Nanobody substitutions at a helical site on CcmA

A tyrosine on one of the target's helices is the landmark of this site, and the starting nanobody gathers a ring of side chains around it. The target is CcmA, the cytochrome c biogenesis ATP-binding export protein from Sodalis glossinidius.

Target sequence: MAIHNLACVRDERQLFSGLNEEFAPGDGVQIEGSNGAGKTLLLRILAGLTPPDAGEIRWRQRPLRQCRSDYYRELVYIGHRAAIKPVLTPRENLTFYQGITGLRNDYAIYRALEQVGLLGYEDVRAAGLSAGQQQRIALARLWLTSASLWILDEPLTAIDHQGAQALVRLFEQHCATGGMVIMTTHQPLPASRYRMRKVALRMAEATSCFG

Starting nanobody: EVQLVESGGGVVQPGGSLRLSCAASGFTFSKHDMHWVRQAPGKGPEWVSSIIAKNGKTLYADSVKGRFTISRDNSKNTLYLQMNSLRPEDTALYYCARTAEDPFDIVNLHDLIDYSSQGTLVTVSS

In silico complex, binder last:
Amino acid sequence: MAIHNLACVRDERQLFSGLNEEFAPGDGVQIEGSNGAGKTLLLRILAGLTPPDAGEIRWRQRPLRQCRSDYYRELVYIGHRAAIKPVLTPRENLTFYQGITGLRNDYAIYRALEQVGLLGYEDVRAAGLSAGQQQRIALARLWLTSASLWILDEPLTAIDHQGAQALVRLFEQHCATGGMVIMTTHQPLPASRYRMRKVALRMAEATSCFG
Amino acid sequence: EVQLVESGGGVVQPGGSLRLSCAASGFTFSKHDMHWVRQAPGKGPEWVSSIIAKNGKTLYADSVKGRFTISRDNSKNTLYLQMNSLRPEDTALYYCARTAEDPFDIVNLHDLIDYSSQGTLVTVSS
């Protein structure tokens, strides 16, 4: 993934500009910055959910517009709001996601729900669960997906310490096999053999307009 | 050395029953989730059933629910599959598998084969 001169303006304020980065297979990337520096908006732009105000994104040397189908097949995006169906159970939600990826296995779903601490809730409608539990349904997708690019907004906030360790081990394995993780976090990562590369966003001061 | 040796395959008529056994050695059997996998002629591997070591929970593919029963005997290091109400579409090579050590391998049916037995043929025909 290549990012060329990326810029974003919100409410007539430039959040960031002139962002240039290259992310390769095997990279784990942590986007750093204060709240309001545009971290969530950057992740949404990278996920193709929001257009940038300037610059471009290239996936495997092609502009994102020219390869959207291929890009979305290789992408998992997990934002602040759980992208789940509240009327469905955790099991039913993950069965839906597996159907999209073409993998179906009740054992795999059981183990994914165990990793995020949702055993015992498999057959409870997601609407009856807490916001944090609903977010954990979305996180369980990471054990079931074949997507090579993971874009994660604050993935550690909704899970306990044991779940955080499981997630970091999963990130290590994903990167070790040529996958890519791009994430934000306010929390220190649990101990890991894999070092995250850090990309800092500076919060724009009033009329500041330099890259 | 990890070994899985199955037995109990054969030819049965539709509606018949068979019991498969899988003898394990070379690892701590009681600590591992165990699985049955089948491969019909000209098709890829299909997950059939699992039994969870930690709590004994059993899981089944929709195609076999209510007809097949997975069980284990940790004192004999043996996994079982009781197959009742057999149908022609159950005709396959059946083999047992142990949980892979890699987290990706656990959620990937293809990777379960890396610790599988040779297989026993089950033929359901009139």
């Amino acid at each position: 993934m290549a990012i060329h001169n990326l810029a974003c303006v919100r409410d007539e304020r430039q959040l960031f500009s002139g962002l240039n980065e290259e992310f390769a297979p095997g990279d784990g990337v942590q986007i750093e910055g204060s709240n309001g520096a545009g971290k969530t908006l950057l992740l949404r732009i990278l996920a193709g959910l929001t257009p940038p105000d300037a610059g471009e994104i290239r996936w495997r040397q092609r502009p994102l517009r020219q390869c959207r189908s291929d890009y979305y097949r290789e992408l998992v995006y997990i934002g602040h709001r759980a992208a789940i169906k509240p009327v469905l159970t955790p099991r039913e939600n993950l069965t839906f996601y597996q159907g999209i990826t073409g993998l179906r296995n009740d054992y795999a779903i059981y183990r994914a729900l165990e990793q995020v601490g949702l055993l015992g809730y498999e057959d409870v409608r997601a609407a009856g669960l807490s916001a944090g539990q609903q977010q954990r349904i979305a996180l369980a997708r990471l054990w079931l997906t074949s997507a090579s690019l993971w874009i994660l907004d604050e993935p550690l906030t909704a899970i306990d310490h044991q779940g955080a360790q499981a997630l970091v081990r999963l990130f290590e394995q994903h990167c070790a096999t040529g996958g890519m993780v791009i994430m934000t976090t306010h929390q220190p990562l649990p101990a890991s053999r894999y070092r995250m590369r850090k990309v800092a966003l500076r919060m724009a001061e009033a009329t500041s307009c330099f890259g | 050395e990890v070994q899985l040796v199955e037995s109990g395959g054969g030819v049965v008529q539709p509606g018949g029953s068979l019991r498969l056994s899988c003898a394990a050695s070379g690892f701590t059997f009681s600590k591992h989730d165990m699985h049955w996998v089948r491969q019909a002629p000209g098709k890829g591997p299909e997950w059939v059933s699992s039994i969870i070591a930690k709590n004994g929970k059993t899981l089944y593919a929709d195609s076999v629910k209510g007809r097949f029963t997975i069980s284990r005997d940790n004192s004999k290091n043996t996994l079982y599959l009781q197959m009742n109400s057999l149908r022609p579409e159950d005709t396959a090579l059946y083999y047992c598998a142990r949980t892979a050590e890699d987290p990706f391998d656990i959620v990937n049916l293809h990777d379960l084969i890396d610790y599988s037995s040779q297989g026993t043929l089950v033929t359901v025909s009139s």

Every structure and binding outcome here is computed rather than measured. Numbering is sequential along each chain, with no antibody scheme applied.

The tyrosine is target Y107, initially surrounded by binder D33, H35, W47, S50, I52, L59 and I106. Binder I52, N55, K57 and L59 meet target Y110, while the long CDR3 loop reaches target W143, L170 and Q173. Each mutant is made from and compared with the reference, meaning the best design so far.

1. I106->F, in the binder's CDR3, improves predicted binding. The isoleucine leans on target Y107, whereas the phenylalanine lies against target A108, R111, A112, Q115 and W143 and shares a backbone hydrogen bond with W143. The broad ring probably fills this patch better. Binder T99 gains a hydrogen bond to target Y107 and binder D102 a salt bridge to target R169, although binder D33 loses its bridge to target R111. This mutant becomes the reference.

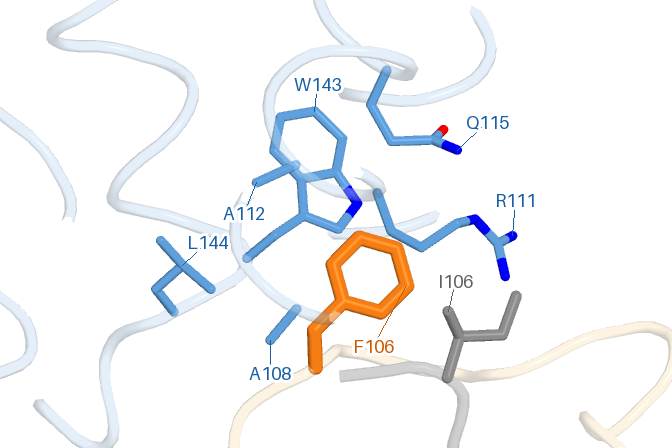
Binder I106->F beside target A108, R111, A112, Q115, W143 and L144, with the old side chain gray, the new one orange and target residues blue. The close-ups each come from a single predicted structure, whose polar contacts are dashed; some don't hold up in repeat predictions, and the text doesn't count them.

2. S50->R with L112->H ranks far worse. Both original binder residues rest against target Y107, and the mutant cannot be placed reliably, so its contacts are unknown. Crowding by arginine or loss of the nonpolar leucine could be responsible, but the pair does not separate these effects.

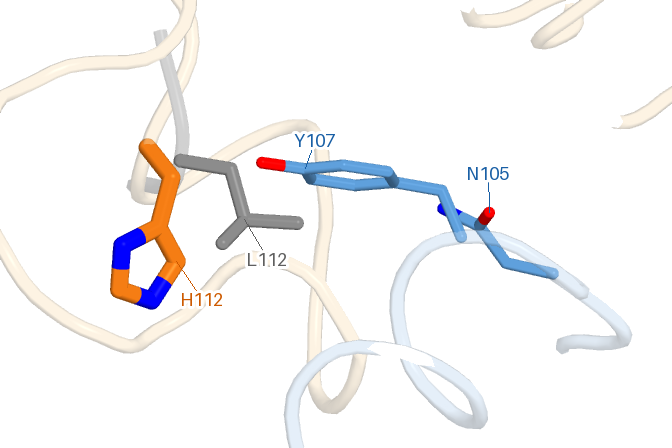
Binder L112->H, laid onto the reference pose near target N105 and Y107.

3. D105->E in CDR3 greatly reduces predicted binding. The aspartate grazes target W143 and L170, while the glutamate only brushes target Q173. The nanobody shifts: its F106 leaves target A108 and A112, and its K57 loses a salt bridge to target E122, though its D33 regains the bridge to target R111. The cost seems to lie in this wider rearrangement.

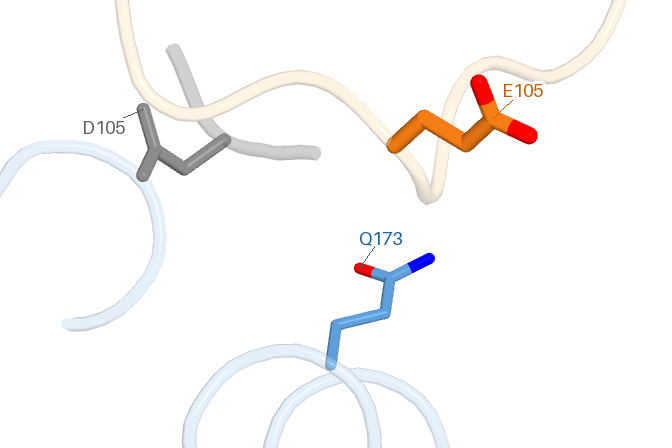
Binder D105->E with target Q173.

4. With F106->N, the design ranks far worse. The small, polar asparagine finds no lasting partner, vacating the patch that the ring covers between target A108 and W143. The binder also moves, losing the salt bridges from its K65 to target D106 and its D102 to target R169. This suggests that the phenylalanine helps anchor the whole pose.

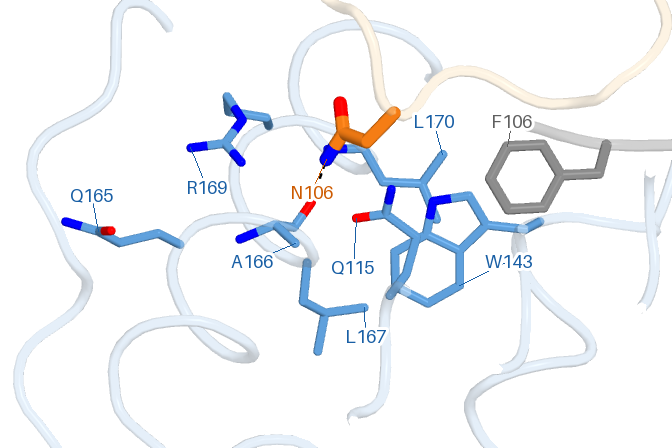
Binder F106->N with target residues including Q115, W143, R169 and L170.

5. Combining D33->E and F106->M sharply reduces predicted binding. Binder E33 keeps the aspartate's hydrogen bond and packing with target Y107 and adds a salt bridge to target R111. The methionine still meets target A108, R111 and W143, but lacks the contacts with A112 and Q115 and the backbone bond to W143. Losing the ring is a plausible cause, though neither substitution is tested alone.

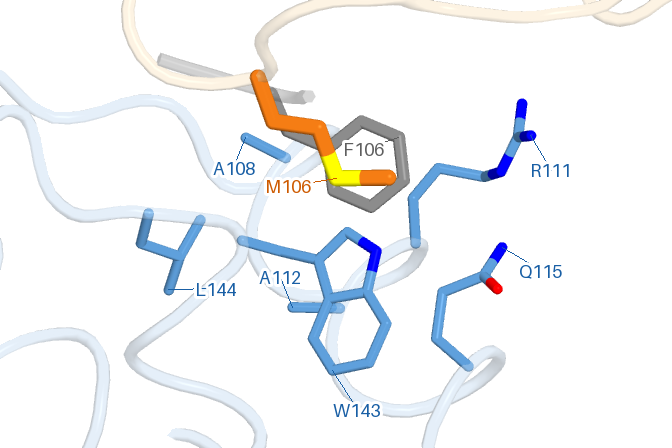
Binder F106->M among target A108, R111, A112, Q115, W143 and L144.

6. The H35->A mutant ranks far worse. Binder H35 sits against target Y107, and with alanine there, no dependable arrangement of the complex emerges. Trimming the ring to a methyl group presumably removes a wall of the pocket around the tyrosine.

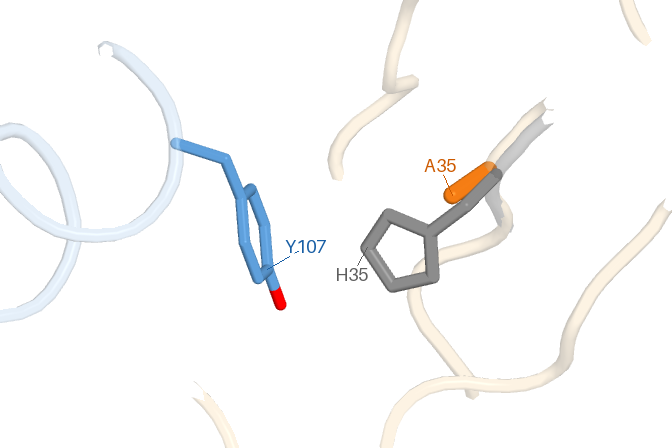
Binder H35->A next to target Y107.

7. D105->R improves predicted binding. Where the aspartate only skims target W143 and L170, the arginine forms a hydrogen bond to target H174. Its reach and donor groups may suit this edge of the site better than either acidic side chain does. R105 joins F106 in the reference.

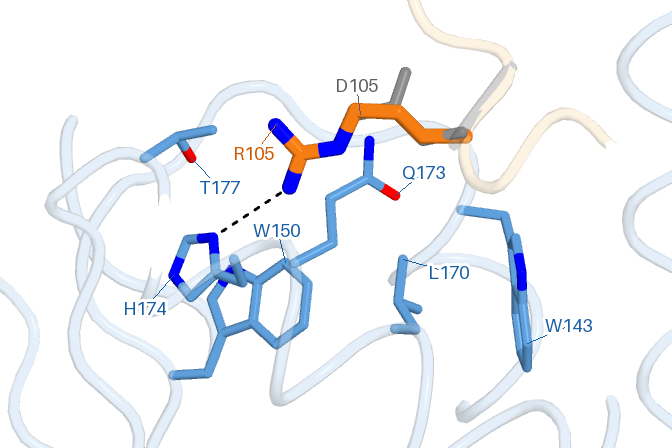
Binder D105->R with target W143, W150, L170, Q173, H174 and T177.

8. After S50->T, predicted binding is essentially unchanged. Threonine lies against target Y107 just as serine does, so there appears to be room for an extra methyl group. Binder V107 also picks up target S146, with no clear benefit. The reference keeps serine.

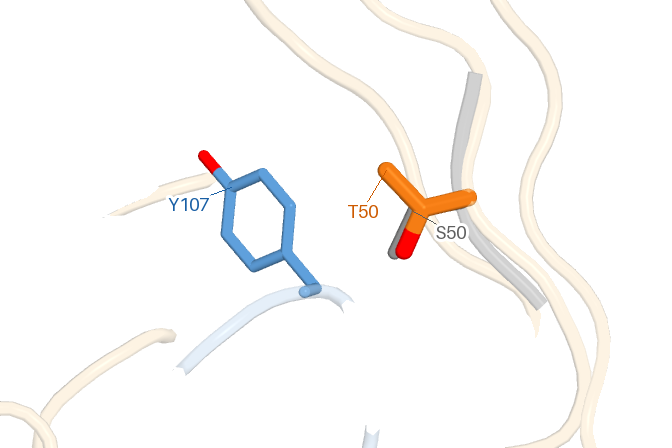
Binder S50->T beside target Y107.

9. Reversing a charge with K57->E reduces predicted binding. The binder's lysine runs along target Y110 and forms a salt bridge with target E122. Glutamate gives up both and puts a negative charge near E122, where repulsion probably adds to the loss.

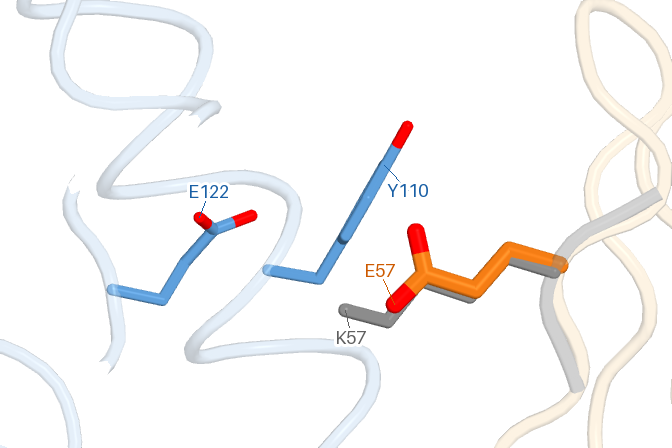
Binder K57->E with target Y110 and E122.

10. H35->Y ranks worse. The new ring still contacts target Y107, but binder T99 loses its hydrogen bond to that residue. Taken with the alanine result, this suggests a close fit for histidine, with a smaller side chain leaving a gap and a larger one disturbing its neighbors.

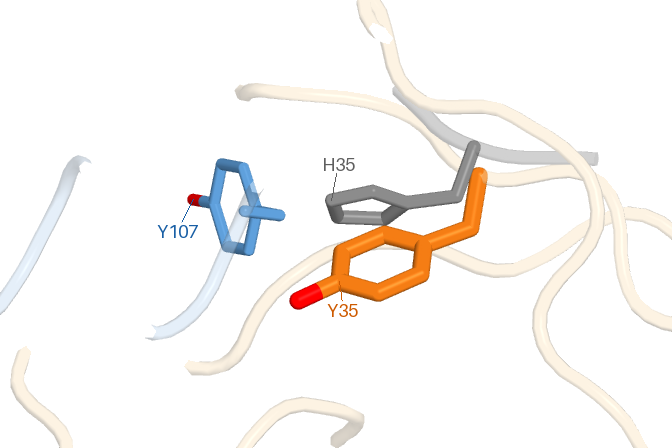
Binder H35->Y next to target Y107.

11. K57->R leaves predicted binding about where it is. Arginine reproduces both the lysine's packing against target Y110 and its salt bridge to target E122. Either long, positive side chain seems to serve, and the reference retains lysine.

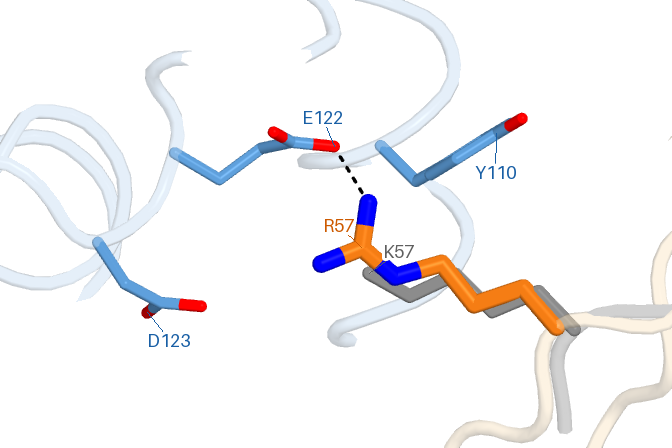
Binder K57->R near target Y110, E122 and D123.

12. The CDR3 substitution N108->H ranks about level with the reference. Asparagine has no consistent contact with the target, and histidine only just reaches target L103. The position looks peripheral, and the substitution is not carried forward.

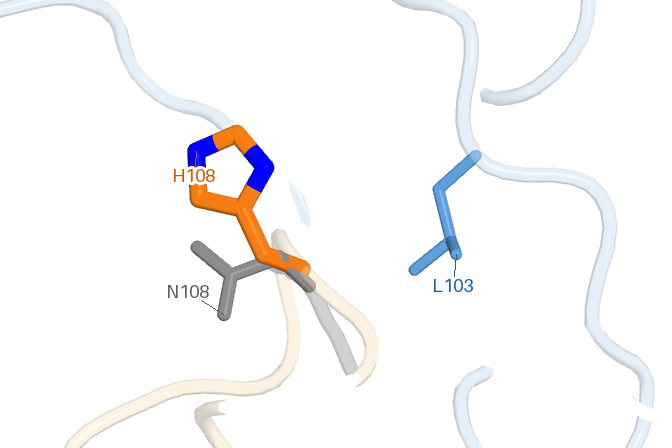
Binder N108->H with target L103.

13. With S50->F, predicted binding is greatly reduced. The phenylalanine touches target L103 as well as the serine's partner, target Y107, but the nanobody is displaced. Binder W47 slides off target N105, D106 and Y107 onto L103 and R104. Since threonine is tolerated and the arginine-containing mutant also fares poorly, limited space is the likely explanation.

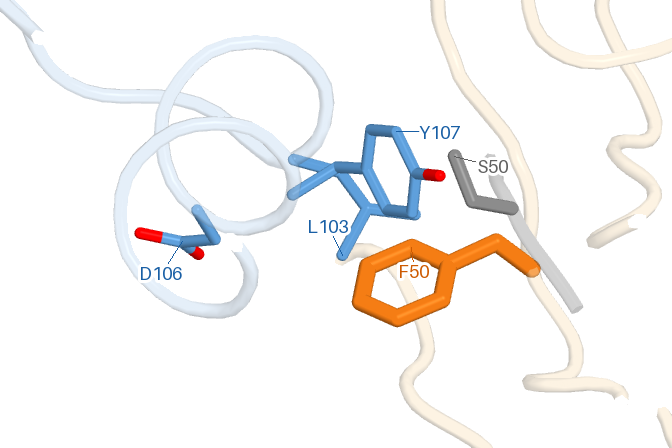
Binder S50->F among target L103, D106 and Y107.

14. V107->T together with L112->Y ranks better. Binder T107 keeps the valine's contacts with target L144 and T145, extends to target S146, and hydrogen bonds to the backbone of T145. Its own backbone also pairs with that of target W143. Binder Y112 stays against target Y107, like the leucine, and adds a hydrogen bond to target N105. Elsewhere, binder D33 recovers its salt bridge to target R111, while binder R105 loses its bond to target H174 and binder F106 its contact with target A112. Adding hydrogen bonds while retaining local packing may explain the gain, but neither substitution can be credited alone. Both enter the reference.

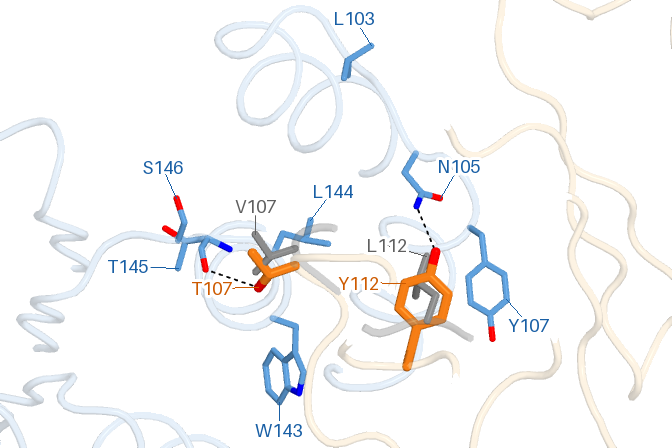
Binder V107->T and L112->Y with target L103, N105, Y107, W143, L144, T145 and S146.

15. I52->V makes little difference to predicted binding. Isoleucine spans target Y107 and Y110, whereas the shorter valine meets only Y110. The lost contact appears dispensable, perhaps because other binder residues still enclose the tyrosine. Isoleucine stays.

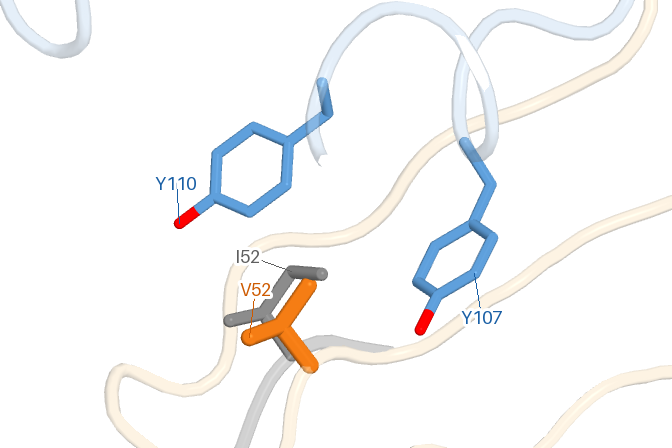
Binder I52->V beside target Y107 and Y110.

16. D33->F reduces predicted binding. Phenylalanine can lie against target Y107 and R111, but it cannot supply the aspartate's hydrogen bond to the first or salt bridge to the second. Binder N55 also loses its hydrogen bond to target Y110. Polar pairing seems to be worth more here than added bulk.

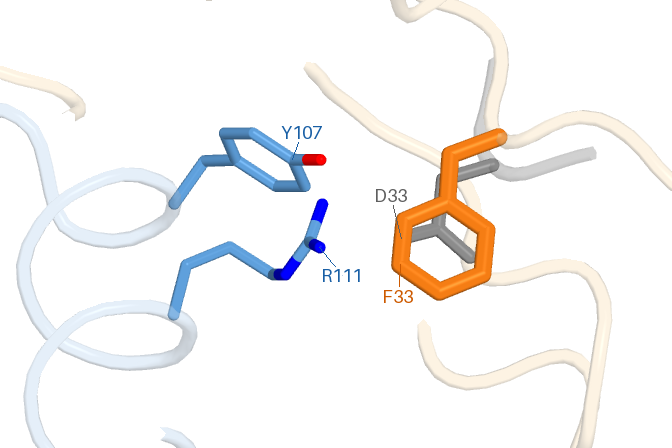
Binder D33->F with target Y107 and R111.

17. The mutant carrying H35->Y and R105->I ranks far worse. Binder Y35 keeps the histidine's packing and hydrogen bonds to target Y107, but binder T99 again loses its own bond there. Isoleucine trades the arginine's glancing contacts with target W143, L170 and T177 for packing against target Q173. Binder T107 also loses its backbone bond to target W143 and its packing with target T145. H35->Y alone is unfavorable in mutant 10, so it probably contributes, while the isoleucine's share is uncertain.

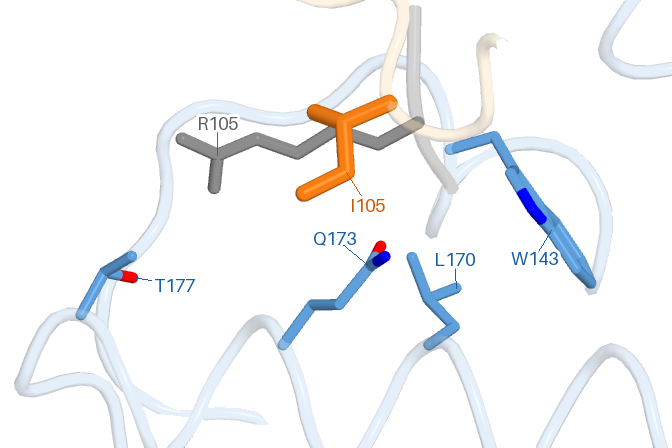
Binder R105->I near target W143, L170, Q173 and T177.

18. With F106->H, predicted binding is reduced. Histidine preserves the backbone bond to target W143 and the contacts with target A108 and R111, and it reaches target Y107. However, it no longer packs against target Q115 or W143, although binder R105 now settles on the latter. A smaller, more polar ring seems to be only a partial replacement for phenylalanine.

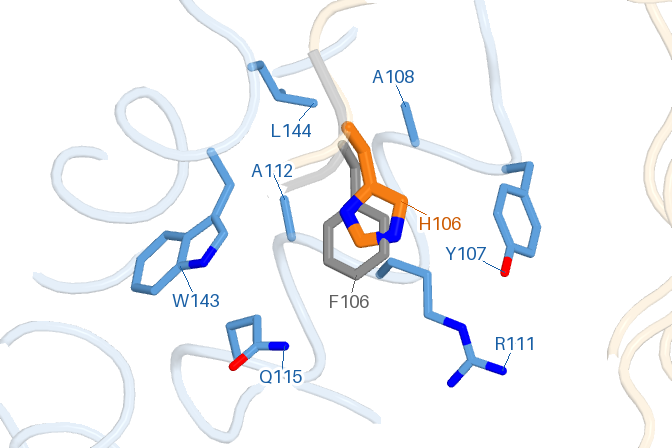
Binder F106->H among target Y107, A108, R111, A112, Q115, W143 and L144.

The best design overall is mutant 14, which carries I106->F, D105->R, V107->T and L112->Y. It ranks far better than the start, and its interface is predicted with confidence.

Final nanobody: EVQLVESGGGVVQPGGSLRLSCAASGFTFSKHDMHWVRQAPGKGPEWVSSIIAKNGKTLYADSVKGRFTISRDNSKNTLYLQMNSLRPEDTALYYCARTAEDPFRFTNLHDYIDYSSQGTLVTVSS

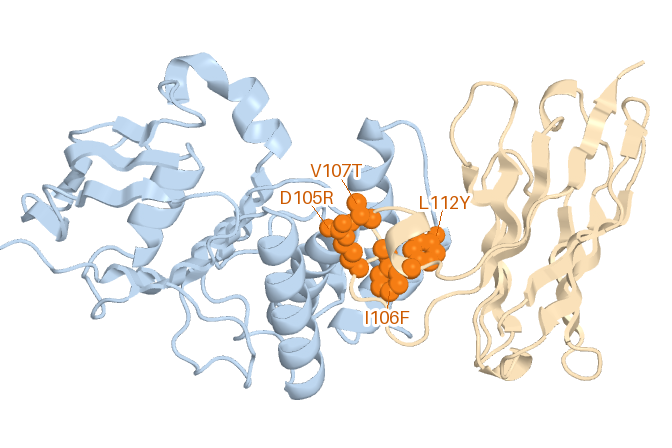
The whole final complex, with the target pale blue, the binder pale orange and the side chains that differ from the start shown as orange spheres.

The predictions favor a close-fitting pocket around target Y107. On the binder, that means histidine at 35, a small serine or threonine at 50, packing from W47 and L59, and hydrogen bonds from T99 and D33, which also pairs with target R111. Beside target Y110, binder position 52 accepts isoleucine or valine. Position 57 does best with lysine or arginine, although its salt bridge to target E122 is not a feature of the final model.

In CDR3, they favor phenylalanine at 106, covering the patch formed by target A108, R111, Q115 and W143. Binder F104 extends the packing to target L170 and Q173, and binder D102 pairs with target R169. Arginine is the best residue tried at binder position 105, and the hydroxyl-bearing T107 and Y112 are favored as a pair. To preserve predicted binding, avoid bulky side chains at binder position 50, alanine or tyrosine at 35, phenylalanine at 33, glutamate at 57 or 105, and polar or nonaromatic replacements at 106.